The target was nitrite reductase small subunit NirD from Gammaproteobacteria.

Target sequence: MNSAALHLVAVTTPWQVVCRLTDIAPDTGVCAWHKGEQVALFRLGHSEQVFAISNYDPVGGANVLSRGIVGSIGERLVVASPLYKQHYDLQTGECLEDDSVTLKVWPVRVEQGDILLG

Starting antibody Fv, with each chain numbered sequentially: VH: EVQLVESGGGLVQPGGSLRLSCAASGFDINNQAMHWVRQSPGKGLEWVARIVTSNGDTRYADSVKGRFTISADTSKNTAYLQMNSLRAEDTAIYYCSRKRYDKNVYTAYWGQGTLVTVSS VL: DIQMTQSPILLSASVGDRVTITCRASQDILHLLAWYQQRTNGSPRLLIYSTSKLASGVPSRFSGSRSGTDFTLTISSLQPEDEADYYCQQRFGYNFTFGAGTKVEIK

A model of the two together, with the target as the first chain:
């Protein structure tokens, strides 16, 4: 492997394709692996709007958030943890019940049916 | 030891600008919700703005929208509040704060505050 | 904006008294309310989050409860160090509104 080819690969791939939009049923989540971490991806309805938060639920102590129930509380789009039902804001990672907890939120976008994480 | 230190307050005329800083030590501001809260003389606490440092999401109180901008520089471990078009009613002590989740510790940290005075 | 109406504005009580402070939300905010204490010349201190959960290091004489949109902070036996201003804050909306505050004085 020559250093020019390695350098070009590093420069040209700032985003990682992790799955297809069609891999996520409307209003559900899936787990993806990205940069050594489990990321919960959620799709809003039949749209191209996708959210990415840590899959680890620090209140429950397990990687379960992709299996949570998507919904809304007021203006907040949320996922309810399947373990203790606390709600995490999909846009900010903030736990609504425990304001000392904020999950990592990942940059995410959809291009030509691919879901990319930053 | 976790510390938040606000700076950048002072006396300014109406219509002027100031930039407040909130320097954090003892933790990284990565993946945090960082808040600015103010307290005017003889009044209670008023929430001003919040930034989520992981993705840059910002929210503002209606009283400051369009005039104030919250930001963070994770490489300097510092949050900022840019205040433009200042009014007399913006006179207050400005605090930054964050919540902390650490094993067996649920608390909020506040700085000492920095005084902003807007008067002719 | 969600409005938080706090009462009383001023409460004067003796050491050992049970005191209650109320905060009413202008709409349903579920259990998403916090209480803060601010002593004279001090920064605010988180007392209670999620209506009734005590923050770290907060004495057990502090408790919180909810009935609909009415939230209550109770100090079961007032101590001299509890002389302070107390504020509620809603965490339901994105504007994180505070109540106007309650001053608790030792008489």
């Amino acid at each position: 492997m020559n250093s020019a080819a390695l350098h070009l690969v590093a420069v040209t791939t700032p985003w990682q394709v992790v799955c297809r939009l069609t891999d996520i049923a409307p209003d559900t989540g899936v787990c993806a692996w990205h940069k050594g971490e489990q990321v919960a991806l959620f799709r809003l309805g039949h749209s191209e709007q996708v959210f990415a938060i840590s899959n680890y639920d620090p209140v429950g102590g397990a990687n379960v958030l992709s299996r949570g129930i998507v919904g809304s509380i007021g203006e907040r789009l949320v996922v309810a943890s399947p373990l203790y039902k606390q709600h995490y804001d999909l846009q900010t990672g903030e736990c609504l019940e425990d304001d000392s907890v904020t999950l990592k939120v990942w940059p995410v976008r959809v291009e030509q049916g691919d879901i990319l994480l930053g | 030891e976790v510390q938040l230190v606000e700076s950048g307050g002072g006396l300014v005329q109406p219509g002027g600008s100031l930039r407040l800083s909130c320097a954090a030590s003892g933790f990284d501001i990565n993946n945090q919700a960082m808040h600015w809260v103010r307290q005017s003389p003889g009044k209670g606490l008023e929430w001003v703005a919040r930034i989520v440092t992981s993705n840059g999401d910002t929210r503002y109180a209606d009283s400051v929208k369009g005039r104030f901008t919250i930001s963070a520089d994770t490489s300097k471990n510092t949050a900022y509040l840019q205040m433009n078009s200042l009014r007399a009613e913006d006179t207050a002590i400005y605090y930054c704060s964050r919540k902390r989740y650490d094993k067996n510790v649920y608390t909020a940290y506040w700085g000492q505050g920095t005084l902003v005075t807007v008067s002719s | 904006d969600i409005q938080m109406t706090q009462s009383p504005i001023l409460l004067s009580a003796s050491v050992g008294d049970r005191v209650t402070i109320t905060c009413r939300a202008s709409q349903d905010i579920l259990h998403l309310l916090a209480w803060y204490q601010q002593r004279t010349n001090g920064s605010p201190r988180l007392l209670i989050y999620s209506t009734s959960k005590l923050a770290s290091g907060v004495p057990s004489r502090f408790s919180g409860s909810r009935s609909g949109t009415d939230f209550t902070l109770t100090i079961s036996s007032l101590q001299p160090e509890d002389e302070a201003d107390y504020y509620c804050q809603q965490r339901f909306g994105y504007n994180f509104t505070f109540g106007a505050g309650t001053k608790v004085e030792i008489k």

All structures and binding changes described here were predicted by computation, and none was measured.

Round 1 mutated light phenylalanine 92 to aspartate. This CDR-L3 residue had packed against target Ile73 and Gly74 and hydrogen-bonded through its backbone to target Arg76. The mutation was predicted to diminish binding sharply and was discarded. No reliable pose emerged, but a small, charged group probably replaced the ring poorly on this nonpolar patch.

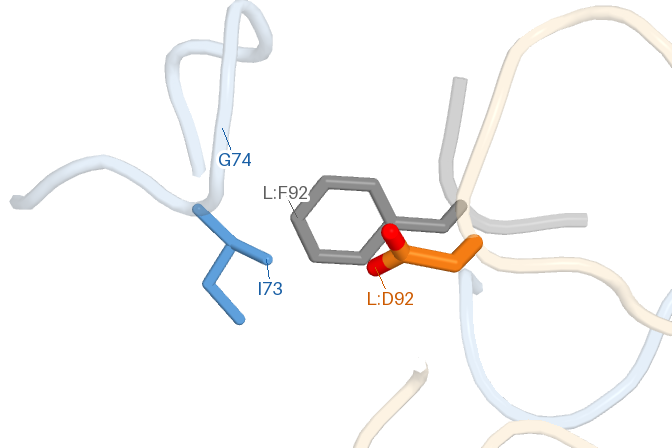
Light phenylalanine 92 to aspartate beside target Ile73 and Gly74, with the old side chain gray, the new one orange and target residues blue. Each close-up shows one of several predicted models, with close polar atoms joined by dashes; a bond that most other predictions lack is treated as absent in the text.

Round 2 changed heavy lysine 99 to phenylalanine in CDR-H3, where the lysine had lain against target Asp99 and Ser100 and formed a salt bridge with the former. The variant underperformed the parent sequence in silico. It could not be placed with confidence, although losing a positive charge beside an acidic loop was a plausible cause.

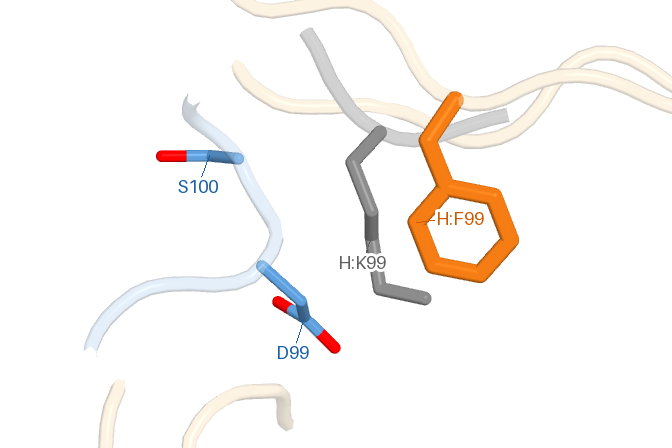
Heavy lysine 99 to phenylalanine, with target Asp99 and Ser100.

In round 3, the mutation was heavy alanine 33 to valine, at a CDR-H1 site resting on target Glu94. It was predicted to boost binding and entered the parent sequence. The valine only grazed target Thr92 and Glu94, but the pose shifted. Heavy Ser54, Asp57 and Tyr106 gained packing on target Val105, Gln91 and Asp99, respectively, while heavy Arg50 lost its salt bridge to target Glu94 and heavy Lys99 lost packing. The benefit may have come from this resettling.

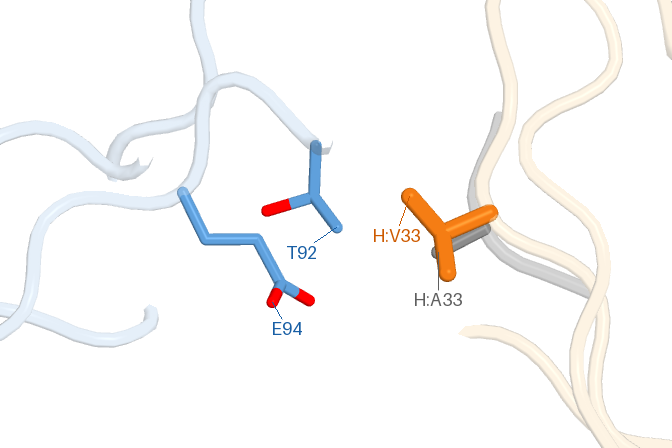
Heavy alanine 33 to valine near target Thr92 and Glu94, with the old binder laid onto the new pose.

Round 4 mutated light phenylalanine 92, still against target Ile73 and Gly74, to glutamine. This underperformed in silico and was dropped. Glutamine kept the backbone bond to target Arg76 and hydrogen-bonded to the backbone of target Ile73, but the packing disappeared. As with aspartate, a polar group seemed a poor substitute for nonpolar contact.

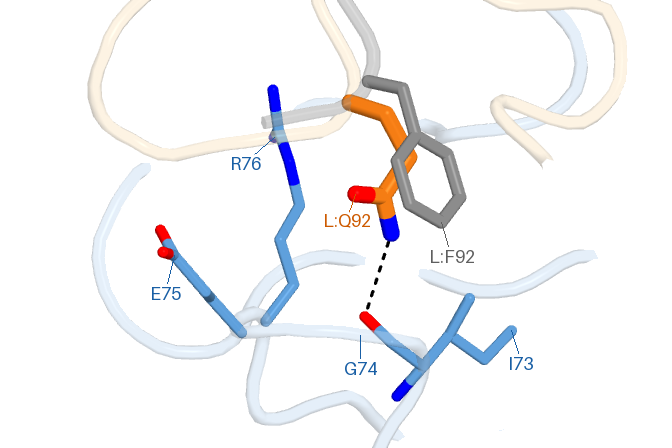
Light phenylalanine 92 to glutamine, with target Ile73, Gly74, Glu75 and Arg76.

Round 5 combined heavy aspartate 57 to serine (CDR-H2), light leucine 32 to threonine (CDR-L1) and light tyrosine 94 to arginine (CDR-L3). The aspartate had packed on target Gln91 and the leucine on target Leu96. The tyrosine had lain against target Glu75, Arg76 and Asp89, hydrogen-bonding to Asp89 and Gln91. The variant outperformed in silico and became the parent sequence. Serine and threonine made only faint contact, arginine formed a salt bridge with target Glu75, and light Lys53 reached target Asp98. A better charge match to the acidic surface may have helped, though no single mutation could be credited.

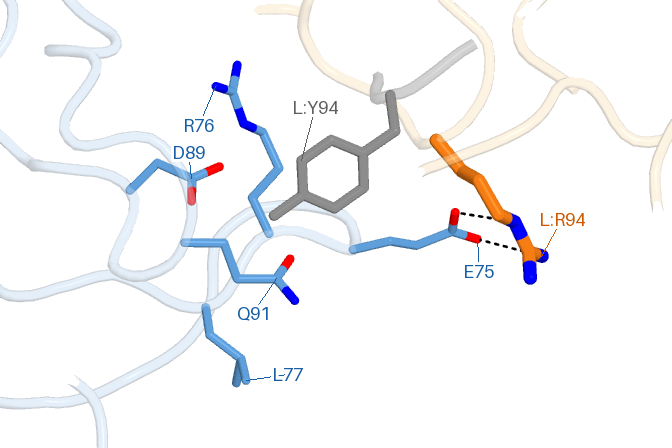
Light tyrosine 94 to arginine, with target Glu75, Arg76, Leu77, Asp89 and Gln91.

Round 6 paired heavy serine 54 to arginine with heavy asparagine 55 to phenylalanine. These CDR-H2 residues had hydrogen-bonded to the backbone of target Val105 and Gln91, respectively. The pair was predicted to diminish binding greatly and was rejected. The pose was uncertain, but bulky side chains may not have fitted so close to the target's main chain.

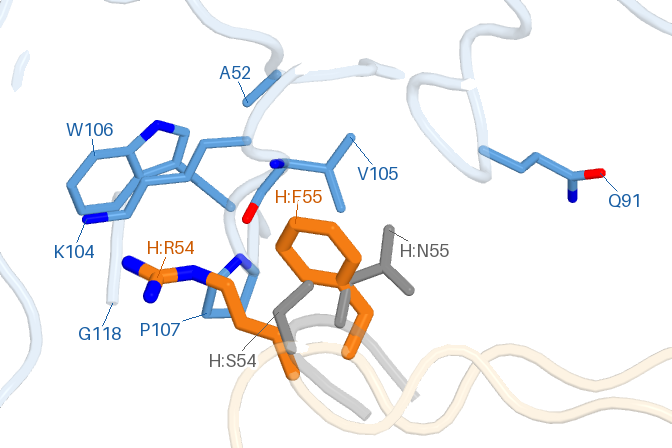
Heavy serine 54 to arginine and asparagine 55 to phenylalanine, laid onto the earlier pose near target Gln91, Lys104, Val105, Trp106 and Pro107.

Round 7 introduced heavy tyrosine 106 to serine (CDR-H3), light tyrosine 49 to glutamate (framework) and light arginine 94 to glutamate. Both tyrosines had packed on target Asp99 and Ser100, and the arginine had paired with target Glu75. The combination underperformed in silico and was set aside. In a shifted pose, the serine hydrogen-bonded to target Asp98 and Ser100, light Glu49 lay near target Asp98 and Asp99, and light Glu94 had no stable partner. Charge repulsion and lost aromatic packing were both likely contributors.

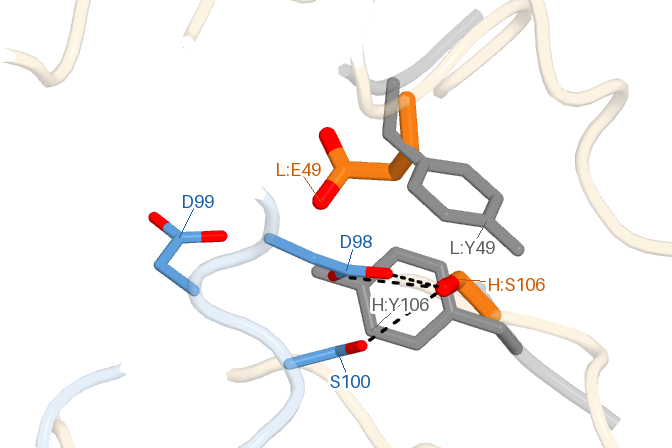
Light tyrosine 49 to glutamate and heavy tyrosine 106 to serine near target Asp98, Asp99 and Ser100, with the old binder laid onto the new pose.

Round 8 made three light-chain mutations: serine 50 to glycine (CDR-L2), arginine 91 to tyrosine (CDR-L3) and arginine 94 to leucine. The serine had bonded to the backbone of target Asp99, Arg91 had formed salt bridges with target Glu94 and Asp99, and Arg94 with target Glu75. The set was predicted to diminish binding and was not kept. Glycine scarcely reached the target, tyrosine hydrogen-bonded to target Asp99, and leucine packed on target Glu75 and Arg76. These neutral contacts apparently did not make up for the lost bonds.

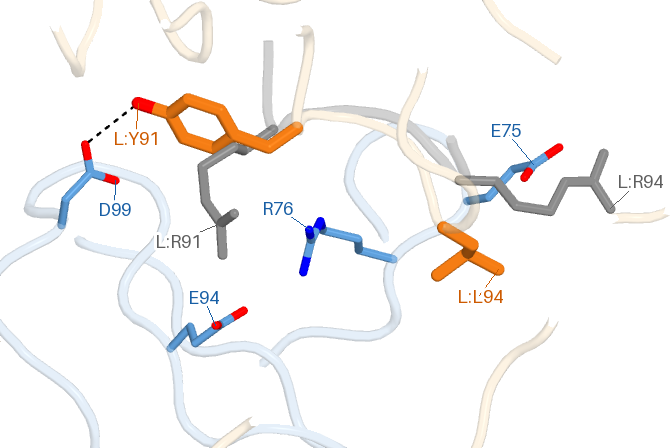
Light arginine 91 to tyrosine and arginine 94 to leucine, with target Glu75, Arg76, Glu94 and Asp99.

Round 9 exchanged heavy lysine 103 for arginine at a CDR-H3 position without persistent target contact. Predicted binding was essentially unchanged, and the parent sequence stood. Arginine also found no partner, as might be expected of a conservative swap outside the interface.

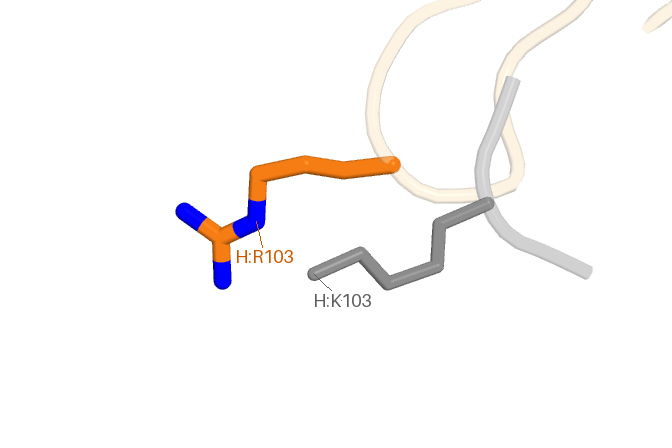
Heavy lysine 103 to arginine, with no target residue close enough to be drawn.

In round 10, heavy asparagine 55 to histidine accompanied heavy tyrosine 106 to asparagine. The former residue had bonded to the backbone of target Gln91, and the latter had packed on target Asp99 and Ser100. The variant underperformed badly in silico and was discarded. It yielded no dependable pose, and disruption of either contact could have been responsible.

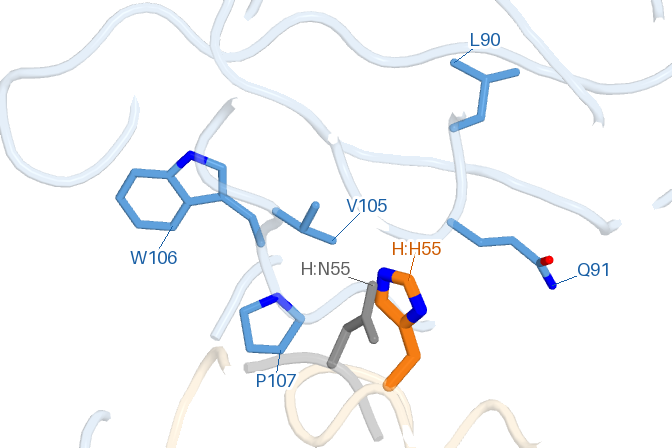
Heavy asparagine 55 to histidine, with target Leu90, Gln91, Val105, Trp106 and Pro107.

Round 11 mutated heavy lysine 99, the salt-bridge partner of target Asp99, to methionine. This was predicted to diminish binding severely, so lysine stayed. The complex could not be modelled reliably. Because methionine resembles lysine in shape but is neutral, the result pointed, as phenylalanine had, to a need for the charge.

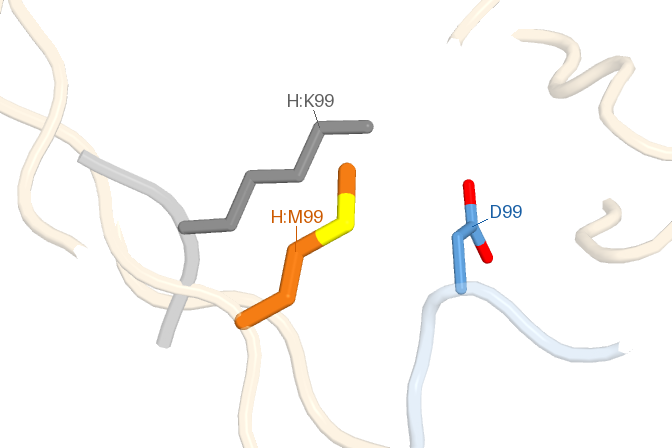
Heavy lysine 99 to methionine, with target Asp99.

Round 12 changed heavy arginine 50 to isoleucine in CDR-H2, where the arginine had only brushed target Gln91 and Thr92. The mutant underperformed in silico and was dropped. Isoleucine made no lasting contact, and the pose moved, separating light Lys53 from target Asp98 and light Phe92 from target Gly74 while adding packing elsewhere. The arginine may have supported the binding orientation indirectly.

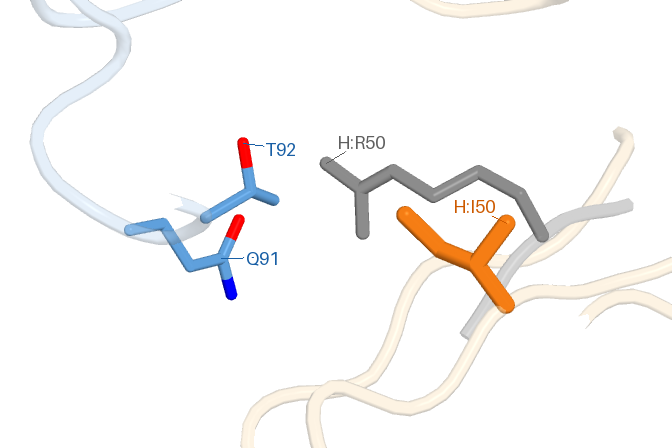
Heavy arginine 50 to isoleucine, with target Gln91 and Thr92.

Round 13 joined heavy asparagine 55 to serine with heavy arginine 59 to lysine. Both CDR-H2 residues had hydrogen-bonded to target Gln91. Together the mutations were predicted to diminish binding strongly, and neither was retained. Serine merely skimmed target Gln91 and Val105 to Pro107, and lysine lost steady contact. The shorter side chains probably could not reach far enough to keep those bonds.

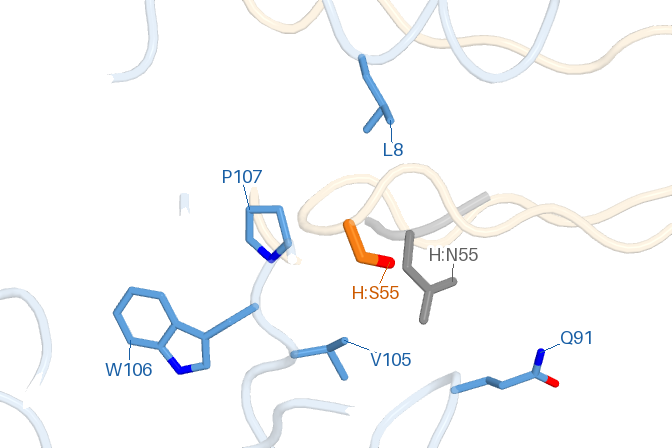
Heavy asparagine 55 to serine, with target Leu8, Gln91, Val105, Trp106 and Pro107.

Round 14 mutated heavy arginine 100 to serine at a CDR-H3 site that had no stable contact with the target. The variant outperformed in silico and became the parent sequence. Serine did not engage the target either, so the contacts left the gain unexplained.

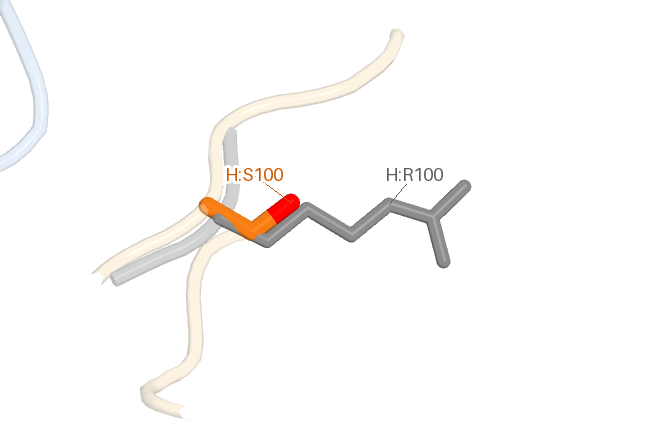
Heavy arginine 100 to serine, with no target residue near enough to be drawn.

Round 15 combined heavy asparagine 31 to aspartate (CDR-H1) with light arginine 94 to tyrosine. The asparagine had lightly touched target Lys104, and the arginine had formed a salt bridge with target Glu75. The pair was predicted to boost binding and was adopted. Aspartate remained at the margin of target Lys104. The restored tyrosine packed on target Glu75, Arg76 and Asp89 and hydrogen-bonded to Asp89, Gln91 and, through its backbone, Glu75. Light Phe92 and Gly93 also regained backbone bonds to target Arg76. This network may have outweighed the salt bridge, although attraction between the aspartate and target Lys104 could also have contributed.

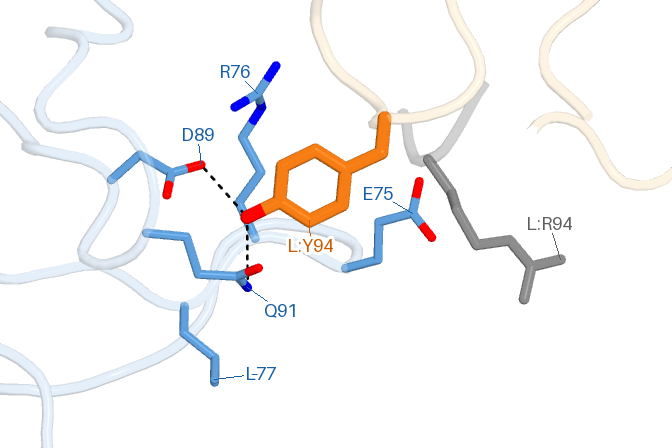
Light arginine 94 to tyrosine near target Glu75, Arg76, Leu77, Asp89 and Gln91, with the old binder laid onto the new pose.

The round 15 variant was the best overall, far outperforming the starting antibody in silico with a confidently modelled interface. It carried heavy Asp31, Val33, Ser57 and Ser100 and light Thr32, with light position 94 back at tyrosine.

Final sequence: VH: EVQLVESGGGLVQPGGSLRLSCAASGFDINDQVMHWVRQSPGKGLEWVARIVTSNGSTRYADSVKGRFTISADTSKNTAYLQMNSLRAEDTAIYYCSRKSYDKNVYTAYWGQGTLVTVSS VL: DIQMTQSPILLSASVGDRVTITCRASQDILHTLAWYQQRTNGSPRLLIYSTSKLASGVPSRFSGSRSGTDFTLTISSLQPEDEADYYCQQRFGYNFTFGAGTKVEIK

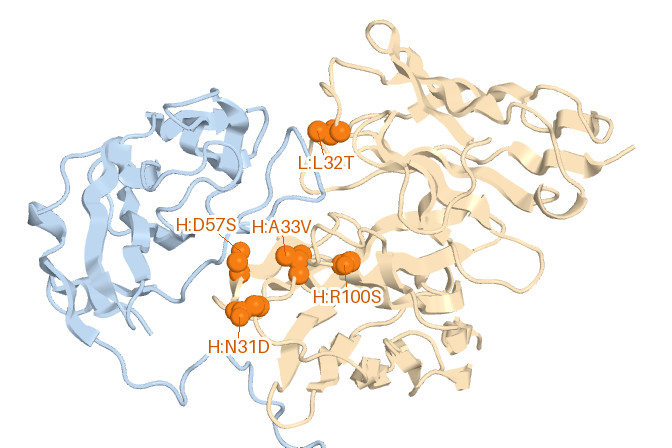
The final complex, with the target pale blue, the binder pale orange and side chains that differ from the start as orange spheres.

Overall, the predictions favored positive charge facing target Glu94, Asp98 and Asp99, supplied by heavy Lys99 and light Lys53 and Arg91, with heavy Tyr106 and light Tyr49 packing on target Asp99 and Ser100. They favored aromatic residues in CDR-L3: phenylalanine at light 92 over target Ile73 and Gly74, and tyrosine at light 94 reaching target Asp89 and Gln91, alongside backbone bonds to target Arg76. Compact hydrogen-bonding residues, heavy Ser54 and Asn55, suited the target backbone at Val105 and Gln91, and valine was preferred to alanine at heavy 33. The predictions disfavored neutralizing heavy Lys99, making light 92 polar and exchanging heavy Arg50 for isoleucine. On the weaker evidence of combined mutations, they also argued against replacing heavy Asn55 or Tyr106 and against placing acidic side chains beside the target's carboxylates.